The target is the Holliday junction ATP-dependent DNA helicase RuvB.

Target sequence: MEQIDALGLDELDRAFLRTLVNVYDGGPAGIEAIAATLGEERDTLEDVVEPYLLQIGFVRRTKRGREVTKQACEHLGLKYPKKMDPALREHKSDAEQPELFEQDNQ

Starting nanobody, numbered sequentially along the chain: QVQLVESGGGSVQAGGSLRLSCAASGYTSSIARMAWFRQAPGKGDERVAVILPSTGGTNYADSVKGRFTISQDNAKNTVYLQMNSLKPEDTALYYCASFEILELFNVKVNWGQGTQVTVSS

In silico complex, binder last:
């Protein structure tokens, strides 16, 4: 019973999310890279794991691969990587260079 | 209000077949995933098979791959487990589960009562 948590995640679902966070710093990561890291077949992840995690909002797809969401990190008790924070990404425009990334860390 | 009712369990000799049904009713939200689990005496729960209605994707435990088939009917919210070439090791209480999306980030897992499968040699 501990294999299914309160939001219906099984061991493989959680391993997928933990891999994204811990190995790929939240993503983006390609499905083949995730499969290789987990030692799982690509088809299992693409057909069963990822579609579920997409539907519940724990994973999102981008042009560069799969990324974890903040809510997934909160559910697992993991830190959401700073590079994924939209507020920090908003200042990545290269139109002008502020002297450095804003240093106030809240 | 949401109910899952399993049926089709029973006793069978090794090498036989059974077909389990899980009828779901009372849903007002989307079902993201349906699964069959089993609990054998003295063992933890094992996920036997899973199906995602949205993609038709399926996955099986290694112990049943090639012998069991999960399917869903086109009427909705009913899943089946066809169990062929049954072995005494398949003896267990079989449960179905539905993974209902209430809203983004909010899933309710609904469990059935289970149906007993006993395989004798």
């Amino acid at each position: 019973m501990e294999q299914i948590d309160a939001l219906g995640l099984d061991e493989l679902d959680r391993a997928f999310l933990r891999t994204l966070v811990n190995v790929y710093d939240g993503g983006p990561a390609g499905i083949e890279a995730i499969a290789a890291t987990l030692g799982e077949e690509r088809d299992t992840l693409e057909d069963v794991v990822e579609p579920y995690l997409l539907q519940i909002g724990f994973v999102r797809r981008t042009k560069r691969g799969r990324e974890v969401t903040k809510q997934a990190c909160e559910h697992l008790g993991l830190k959401y990587p700073k590079k994924m924070d939209p507020a920090l990404r908003e200042h990545k425009s290269d139109a002008e260079q502020p002297e450095l990334f804003e240093q106030d860390n809240q | 209000q949401v109910q899952l009712v399993e049926s089709g369990g029973g006793s069978v000799q090794a090498g036989g077949s059974l077909r389990l049904s899980c009828a779901a009713s009372g849903y007002t939200s989307s079902i993201a995933r349906m699964a069959w689990f089993r609990q054998a005496p003295g063992k933890g729960d094992e996920r036997v098979a899973v199906i995602l209605p949205s993609t038709g994707g399926t996955n099986y435990a290694d112990s049943v791959k090639g012998r069991f088939t999960i399917s869903q009917d086109n009427a909705k919210n009913t899943v089946y487990l066809q169990m062929n070439s049954l072995k005494p090791e398949d003896t267990a209480l079989y449960y179905c589960a539905s993974f209902e999306i209430l809203e983004l980030f909010n899933v309710k897992v609904n469990w059935g009562q289970g149906t007993q499968v006993t395989v004798s040699s």

None of these binders has been made or tested; their structures and binding effects are all predictions.

Step 1 makes p.Arg33Lys + p.Thr58Ser + p.Val107Pro in the binder. In CDR1, Arg33 forms a salt bridge with target Asp13, hydrogen-bonds to the Gly8 backbone and rests against Tyr52. Thr58 in CDR2 grazes target Val48, and Val107 in CDR3 contacts target Leu7 and Ile56. Predicted binding improves, and this variant becomes the parent, the design on which further substitutions are made.

Lys33 and Ser58 keep the old contacts, Pro107 also reaches target Tyr52, and binder Ile101 gains target Ile56. Better nonpolar packing may outweigh the loss of hydrogen bonds to target Gln55 and Thr44, though no single substitution can be credited.

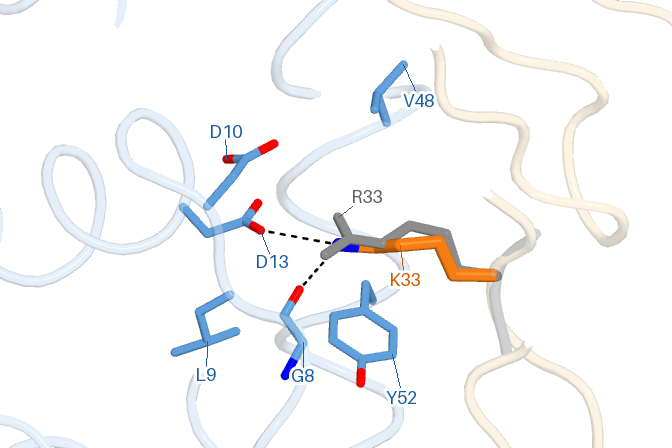
Binder p.Arg33Lys near target Gly8, Asp13 and Tyr52, with the old side chain gray, the new one orange and target residues blue. These views use one predicted model apiece and draw its polar contacts as dashes; the text follows the consensus of the predictions, so the two can differ.

Step 2 makes p.Ala35Leu in CDR1, where alanine has no stable contact with the target. The variant is predicted to bind more strongly than the parent and replaces it. Leu35 reaches target Ile4, so the longer side chain probably covers nonpolar surface that a methyl group cannot.

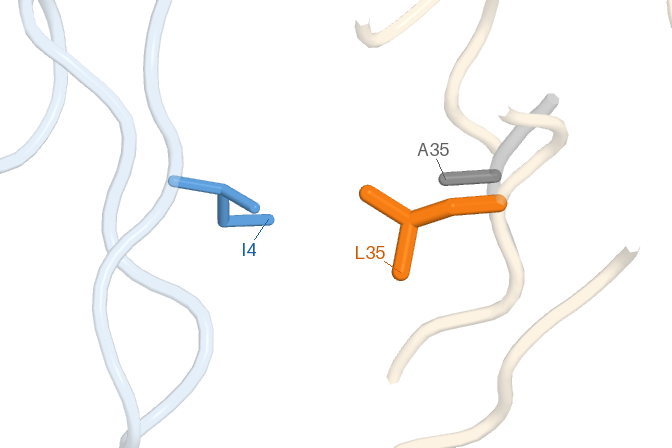
Binder p.Ala35Leu beside target Ile4.

Step 3 tries p.Phe99Ile + p.Phe105Trp in CDR3. Phe99 lies against target Ile4, Leu7, Gly8 and Tyr52. Phe105 shares a backbone hydrogen bond with target Ile56 and contacts Gly57, Phe58 and Gln71. With this pair, modelled binding weakens sharply.

Trp105 keeps those contacts and adds others, but Ile99 misses target Leu7, and binder Pro107 loses target Tyr52. Gains around the tryptophan may not repay poorer packing in this hydrophobic patch.

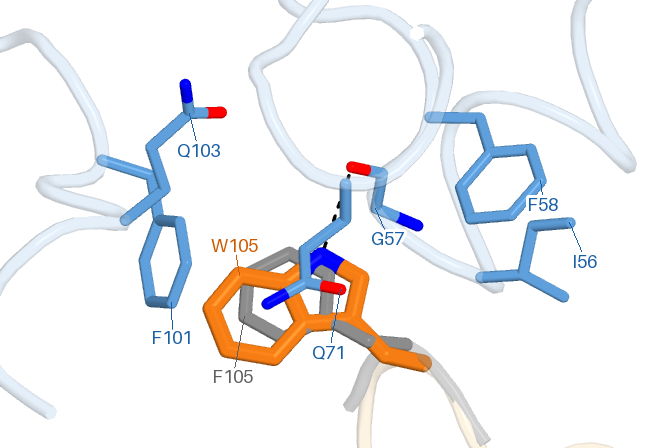
Binder p.Phe105Trp with target Ile56, Gly57, Phe58, Gln71, Phe101 and Gln103.

Step 4 makes p.Ile101Asn in CDR3, where isoleucine touches target Gln55 and Ile56. Predicted binding deteriorates greatly. Asn101 hydrogen-bonds to the backbone of target Gln55 but gives up Ile56. An amide must shed water to form such a bond, which probably makes it a poor trade for hydrophobic contact.

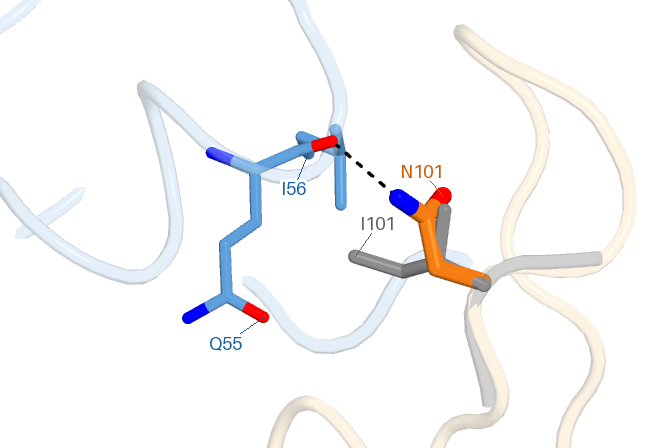
Binder p.Ile101Asn beside target Gln55 and Ile56.

Step 5 combines p.Asn59Gln + p.Phe105Ile. Asn59 in CDR2 only brushes target Leu12, Thr44 and Val48, while Phe105 sits along target Ile56 to Phe58. The variant is expected to bind far less strongly than the parent.

Gln59 stays marginal, Ile105 makes no lasting contact, and binder Ile101 and Leu104 both leave target Ile56. This suggests that the flat ring helps seat the neighbouring stretch of CDR3.

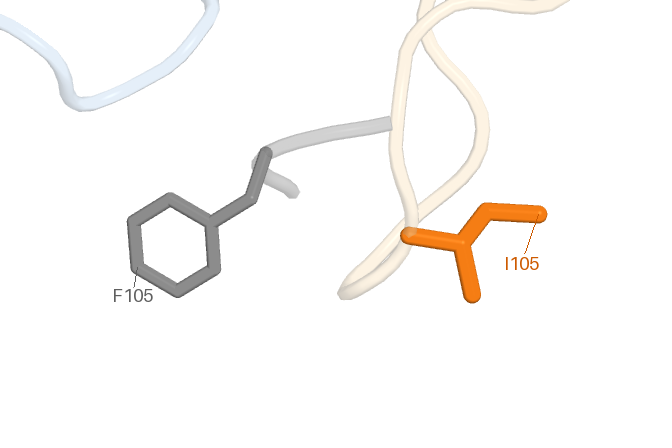
Binder p.Phe105Ile, with the parent laid onto the variant's pose.

Step 6 tries p.Leu52Ala + p.Gly57Asn + p.Phe105Trp. In CDR2, Leu52 covers target Val48, Pro51 and Tyr52, and the binder's Gly57 skims target Asp47 and Val48. Phe105 leans on target Phe58 and its neighbours. With these substitutions, predicted binding weakens severely. No reliable pose emerges, so contacts cannot explain the result, although trimming Leu52 plausibly removes useful nonpolar surface.

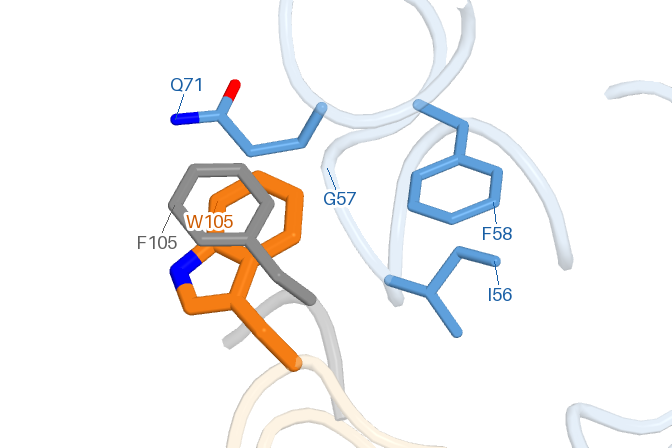
Binder p.Phe105Trp laid onto the parent's pose, near target Ile56, Gly57, Phe58 and Gln71.

Step 7 makes p.Gly57Asn + p.Ile101Val + p.Phe105Leu, changing the glycine near target Asp47 and the CDR3 side chains that lie along target Gln55 to Phe58. Computed binding deteriorates greatly. The variant cannot be placed with confidence, which leaves the cause open. Losing the ring at binder position 105 is one candidate, as in step 5.

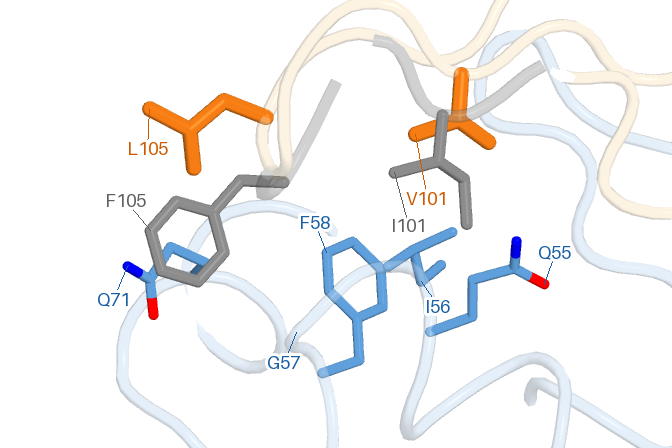
Binder p.Ile101Val + p.Phe105Leu with target Gln55 to Phe58 and Gln71.

Step 8 makes p.Pro107Met, where proline nestles among target Leu7, Tyr52 and Ile56. In the prediction, this variant binds less strongly than the parent.

Met107 touches the same residues, but binder Phe99 loses target Tyr52 and binder Phe105 loses its backbone hydrogen bond. Proline is compact and restricts the backbone, so it may support a loop shape that a long, flexible side chain disturbs.

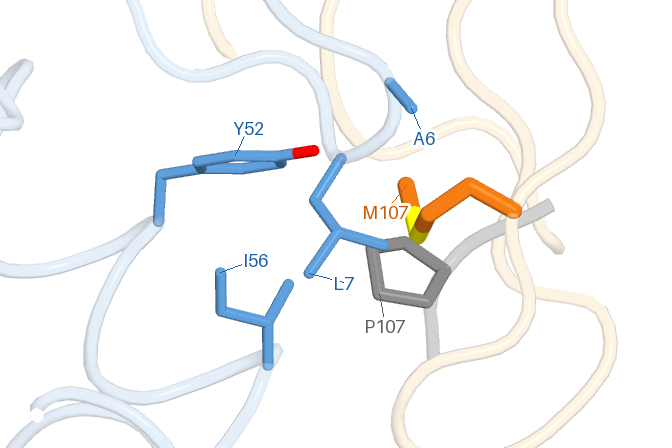
Binder p.Pro107Met among target Ala6, Leu7, Tyr52 and Ile56.

Step 9 tries p.Leu35Tyr, replacing the leucine that meets target Ile4. With this substitution, predicted binding holds steady, and the parent keeps Leu35. Tyr35 retains target Ile4 and adds hydrogen bonds to Asp10 and the Gly8 backbone. Reaching Ile4 seems to be what counts, with the new bonds perhaps only repaying the cost of displacing water.

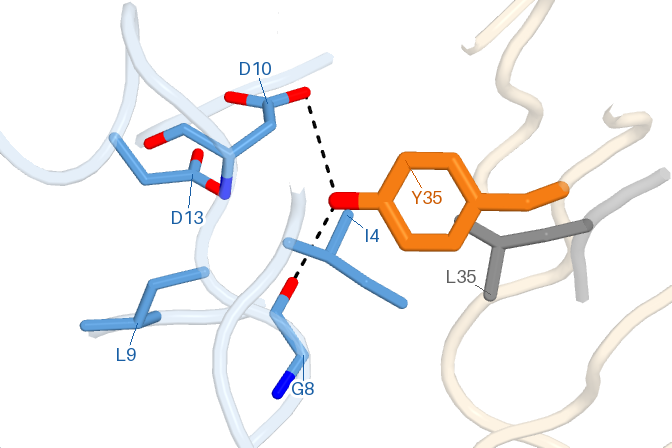
Binder p.Leu35Tyr near target Ile4, Gly8 and Asp10.

Step 10 pairs p.Gly57Tyr + p.Phe99Thr. The binder's glycine lies at the fringe of target Asp47 and Val48, while Phe99 spans target Ile4, Leu7, Gly8 and Tyr52. Modelled binding deteriorates sharply. There is no dependable pose to inspect, but a small polar threonine is unlikely to fill the ring's space, and tyrosine may strain a loop that holds glycine.

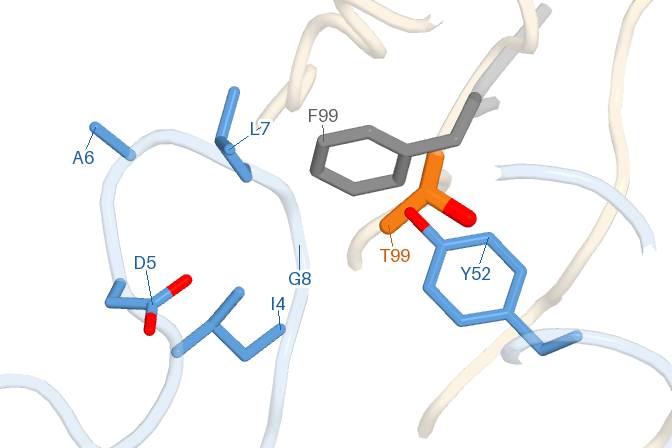
Binder p.Phe99Thr with target Ile4 to Gly8 and Tyr52.

Step 11 makes p.Ala32Phe + p.Phe105Tyr + p.Pro107Phe. Ala32 in CDR1 and Pro107 both touch target Tyr52, and Phe105 contacts target Gly57, Phe58 and Gln71. The variant is predicted to bind much less strongly than the parent. Its placement is uncertain, so crowding of the new rings around target Tyr52 is only a guess.

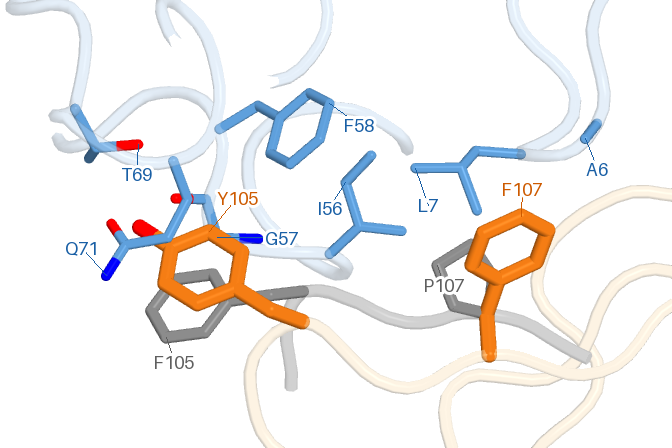
Binder p.Phe105Tyr + p.Pro107Phe laid onto the parent's pose, near target Leu7, Ile56, Phe58 and Gln71.

Step 12 makes p.Phe99Met alone, replacing the ring between target Ile4, Leu7, Gly8 and Tyr52. With methionine, computed binding weakens. Met99 holds target Gly8 and Tyr52 but misses Ile4 and Leu7, and binder Leu35 also loses Ile4. Hydrophobicity alone appears insufficient here, and the breadth of the phenyl ring probably matters.

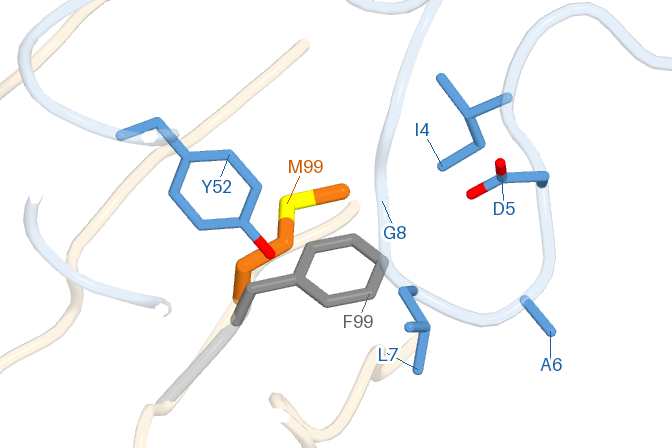
Binder p.Phe99Met with target Ile4 to Gly8 and Tyr52.

Step 13 combines p.Ser58Ala + p.Phe99Tyr + p.Leu104Gly. Ser58 hardly meets target Val48, Phe99 bridges target Ile4 and Tyr52, and Leu104 in CDR3 rests on target Ile56 and Gly57. Predicted binding deteriorates.

Ala58 remains peripheral, Tyr99 loses target Ile4, Gly104 makes no stable contact, and binder Ile101 slips off target Gln55 and Ile56. The added hydroxyl may suit the nonpolar patch poorly, or glycine may loosen the loop; this step cannot separate the two.

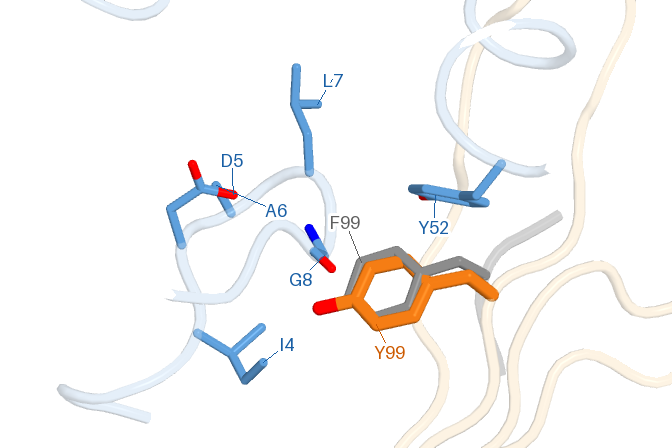
Binder p.Phe99Tyr with target Ile4 to Gly8 and Tyr52.

Step 14 tries p.Asn59Ser + p.Asn106Arg. Both asparagines make only glancing contact, Asn59 with target Leu12, Thr44 and Val48, and Asn106 in CDR3 with target Leu7. The variant is expected to bind far less strongly than the parent.

Ser59 stays marginal and Arg106 finds no steady partner. Binder Phe105 gains packing against target Ile56, but Ile101 and Leu104 lose theirs. A residue with little contact of its own may still govern how its neighbours sit.

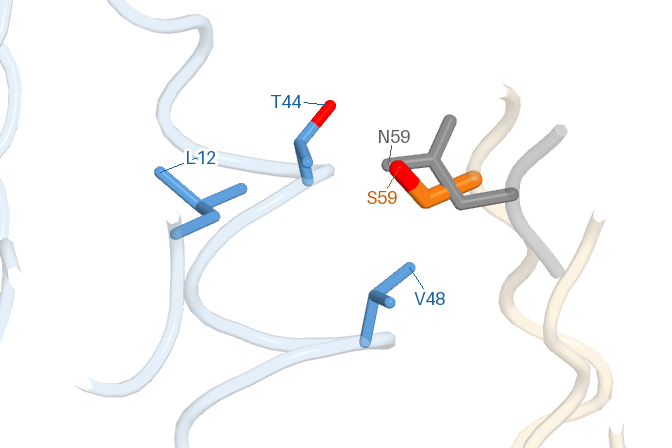
Binder p.Asn59Ser near target Leu12, Thr44 and Val48.

Step 15 makes p.Ile101Lys, at the isoleucine lying against target Gln55 and Ile56. With lysine, modelled binding weakens. Lys101 keeps target Gln55 but not Ile56, and binder Pro107 loses target Tyr52. As with asparagine, a polar group seems a poor match for the hydrocarbon surface of Ile56.

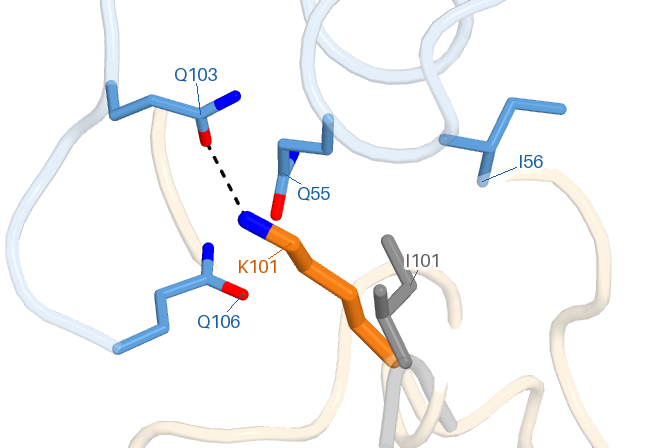
Binder p.Ile101Lys with target Gln55, Ile56, Gln103 and Gln106.

Step 16 pairs p.Val50Phe + p.Ile101Val. Val50 in CDR2 only just reaches target Val48, and Ile101 contacts target Gln55 and Ile56. Predicted binding improves, and the variant becomes the parent.

Phe50 now sits against target Val48, Val101 keeps target Ile56, and binder Ala32 picks up target Gln55. Binder Arg47 loses its salt bridge to target Asp10, and Leu104 leaves target Gly57. The ring plausibly fills spare room while valine preserves the nonpolar contact, but neither substitution is tried alone.

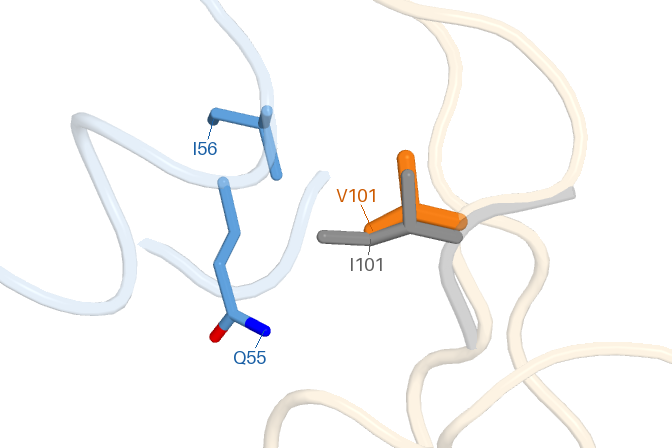
Binder p.Ile101Val beside target Gln55 and Ile56.

The best design overall carries p.Arg33Lys + p.Ala35Leu + p.Val50Phe + p.Thr58Ser + p.Ile101Val + p.Val107Pro. It is predicted to bind far better than the starting nanobody, with a confidently modelled interface.

Final sequence: QVQLVESGGGSVQAGGSLRLSCAASGYTSSIAKMLWFRQAPGKGDERVAFILPSTGGSNYADSVKGRFTISQDNAKNTVYLQMNSLKPEDTALYYCASFEVLELFNPKVNWGQGTQVTVSS

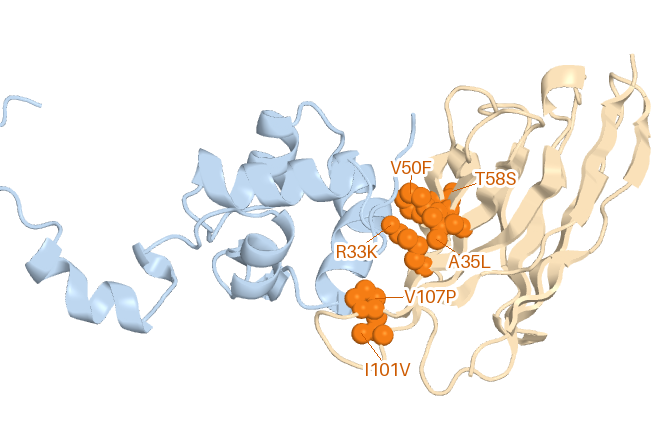
The whole final complex, with the target pale blue, the binder pale orange and side chains that differ from the start as orange spheres.

For this target, the predictions favor well-fitted nonpolar cover of its Ile4, Leu7, Val48, Tyr52 and Ile56. In the binder's CDR3, that means phenylalanine at 99, isoleucine or valine at 101 and proline at 107. Leu104 and Phe105, with its backbone bond to target Ile56, also look worth keeping, though the evidence comes from combined substitutions. Binder position 35 does best with a side chain long enough to reach target Ile4, while Phe50 and Leu52 cover target Val48. A positive charge at binder position 33 maintains the salt bridge to target Asp13.

The predictions disfavor polar residues at binder position 101, replacements for Phe99 and bulky side chains at 107. They also caution against changes that pull CDR3 away from target Ile56, and against giving up hydrophobic contact for an extra hydrogen bond.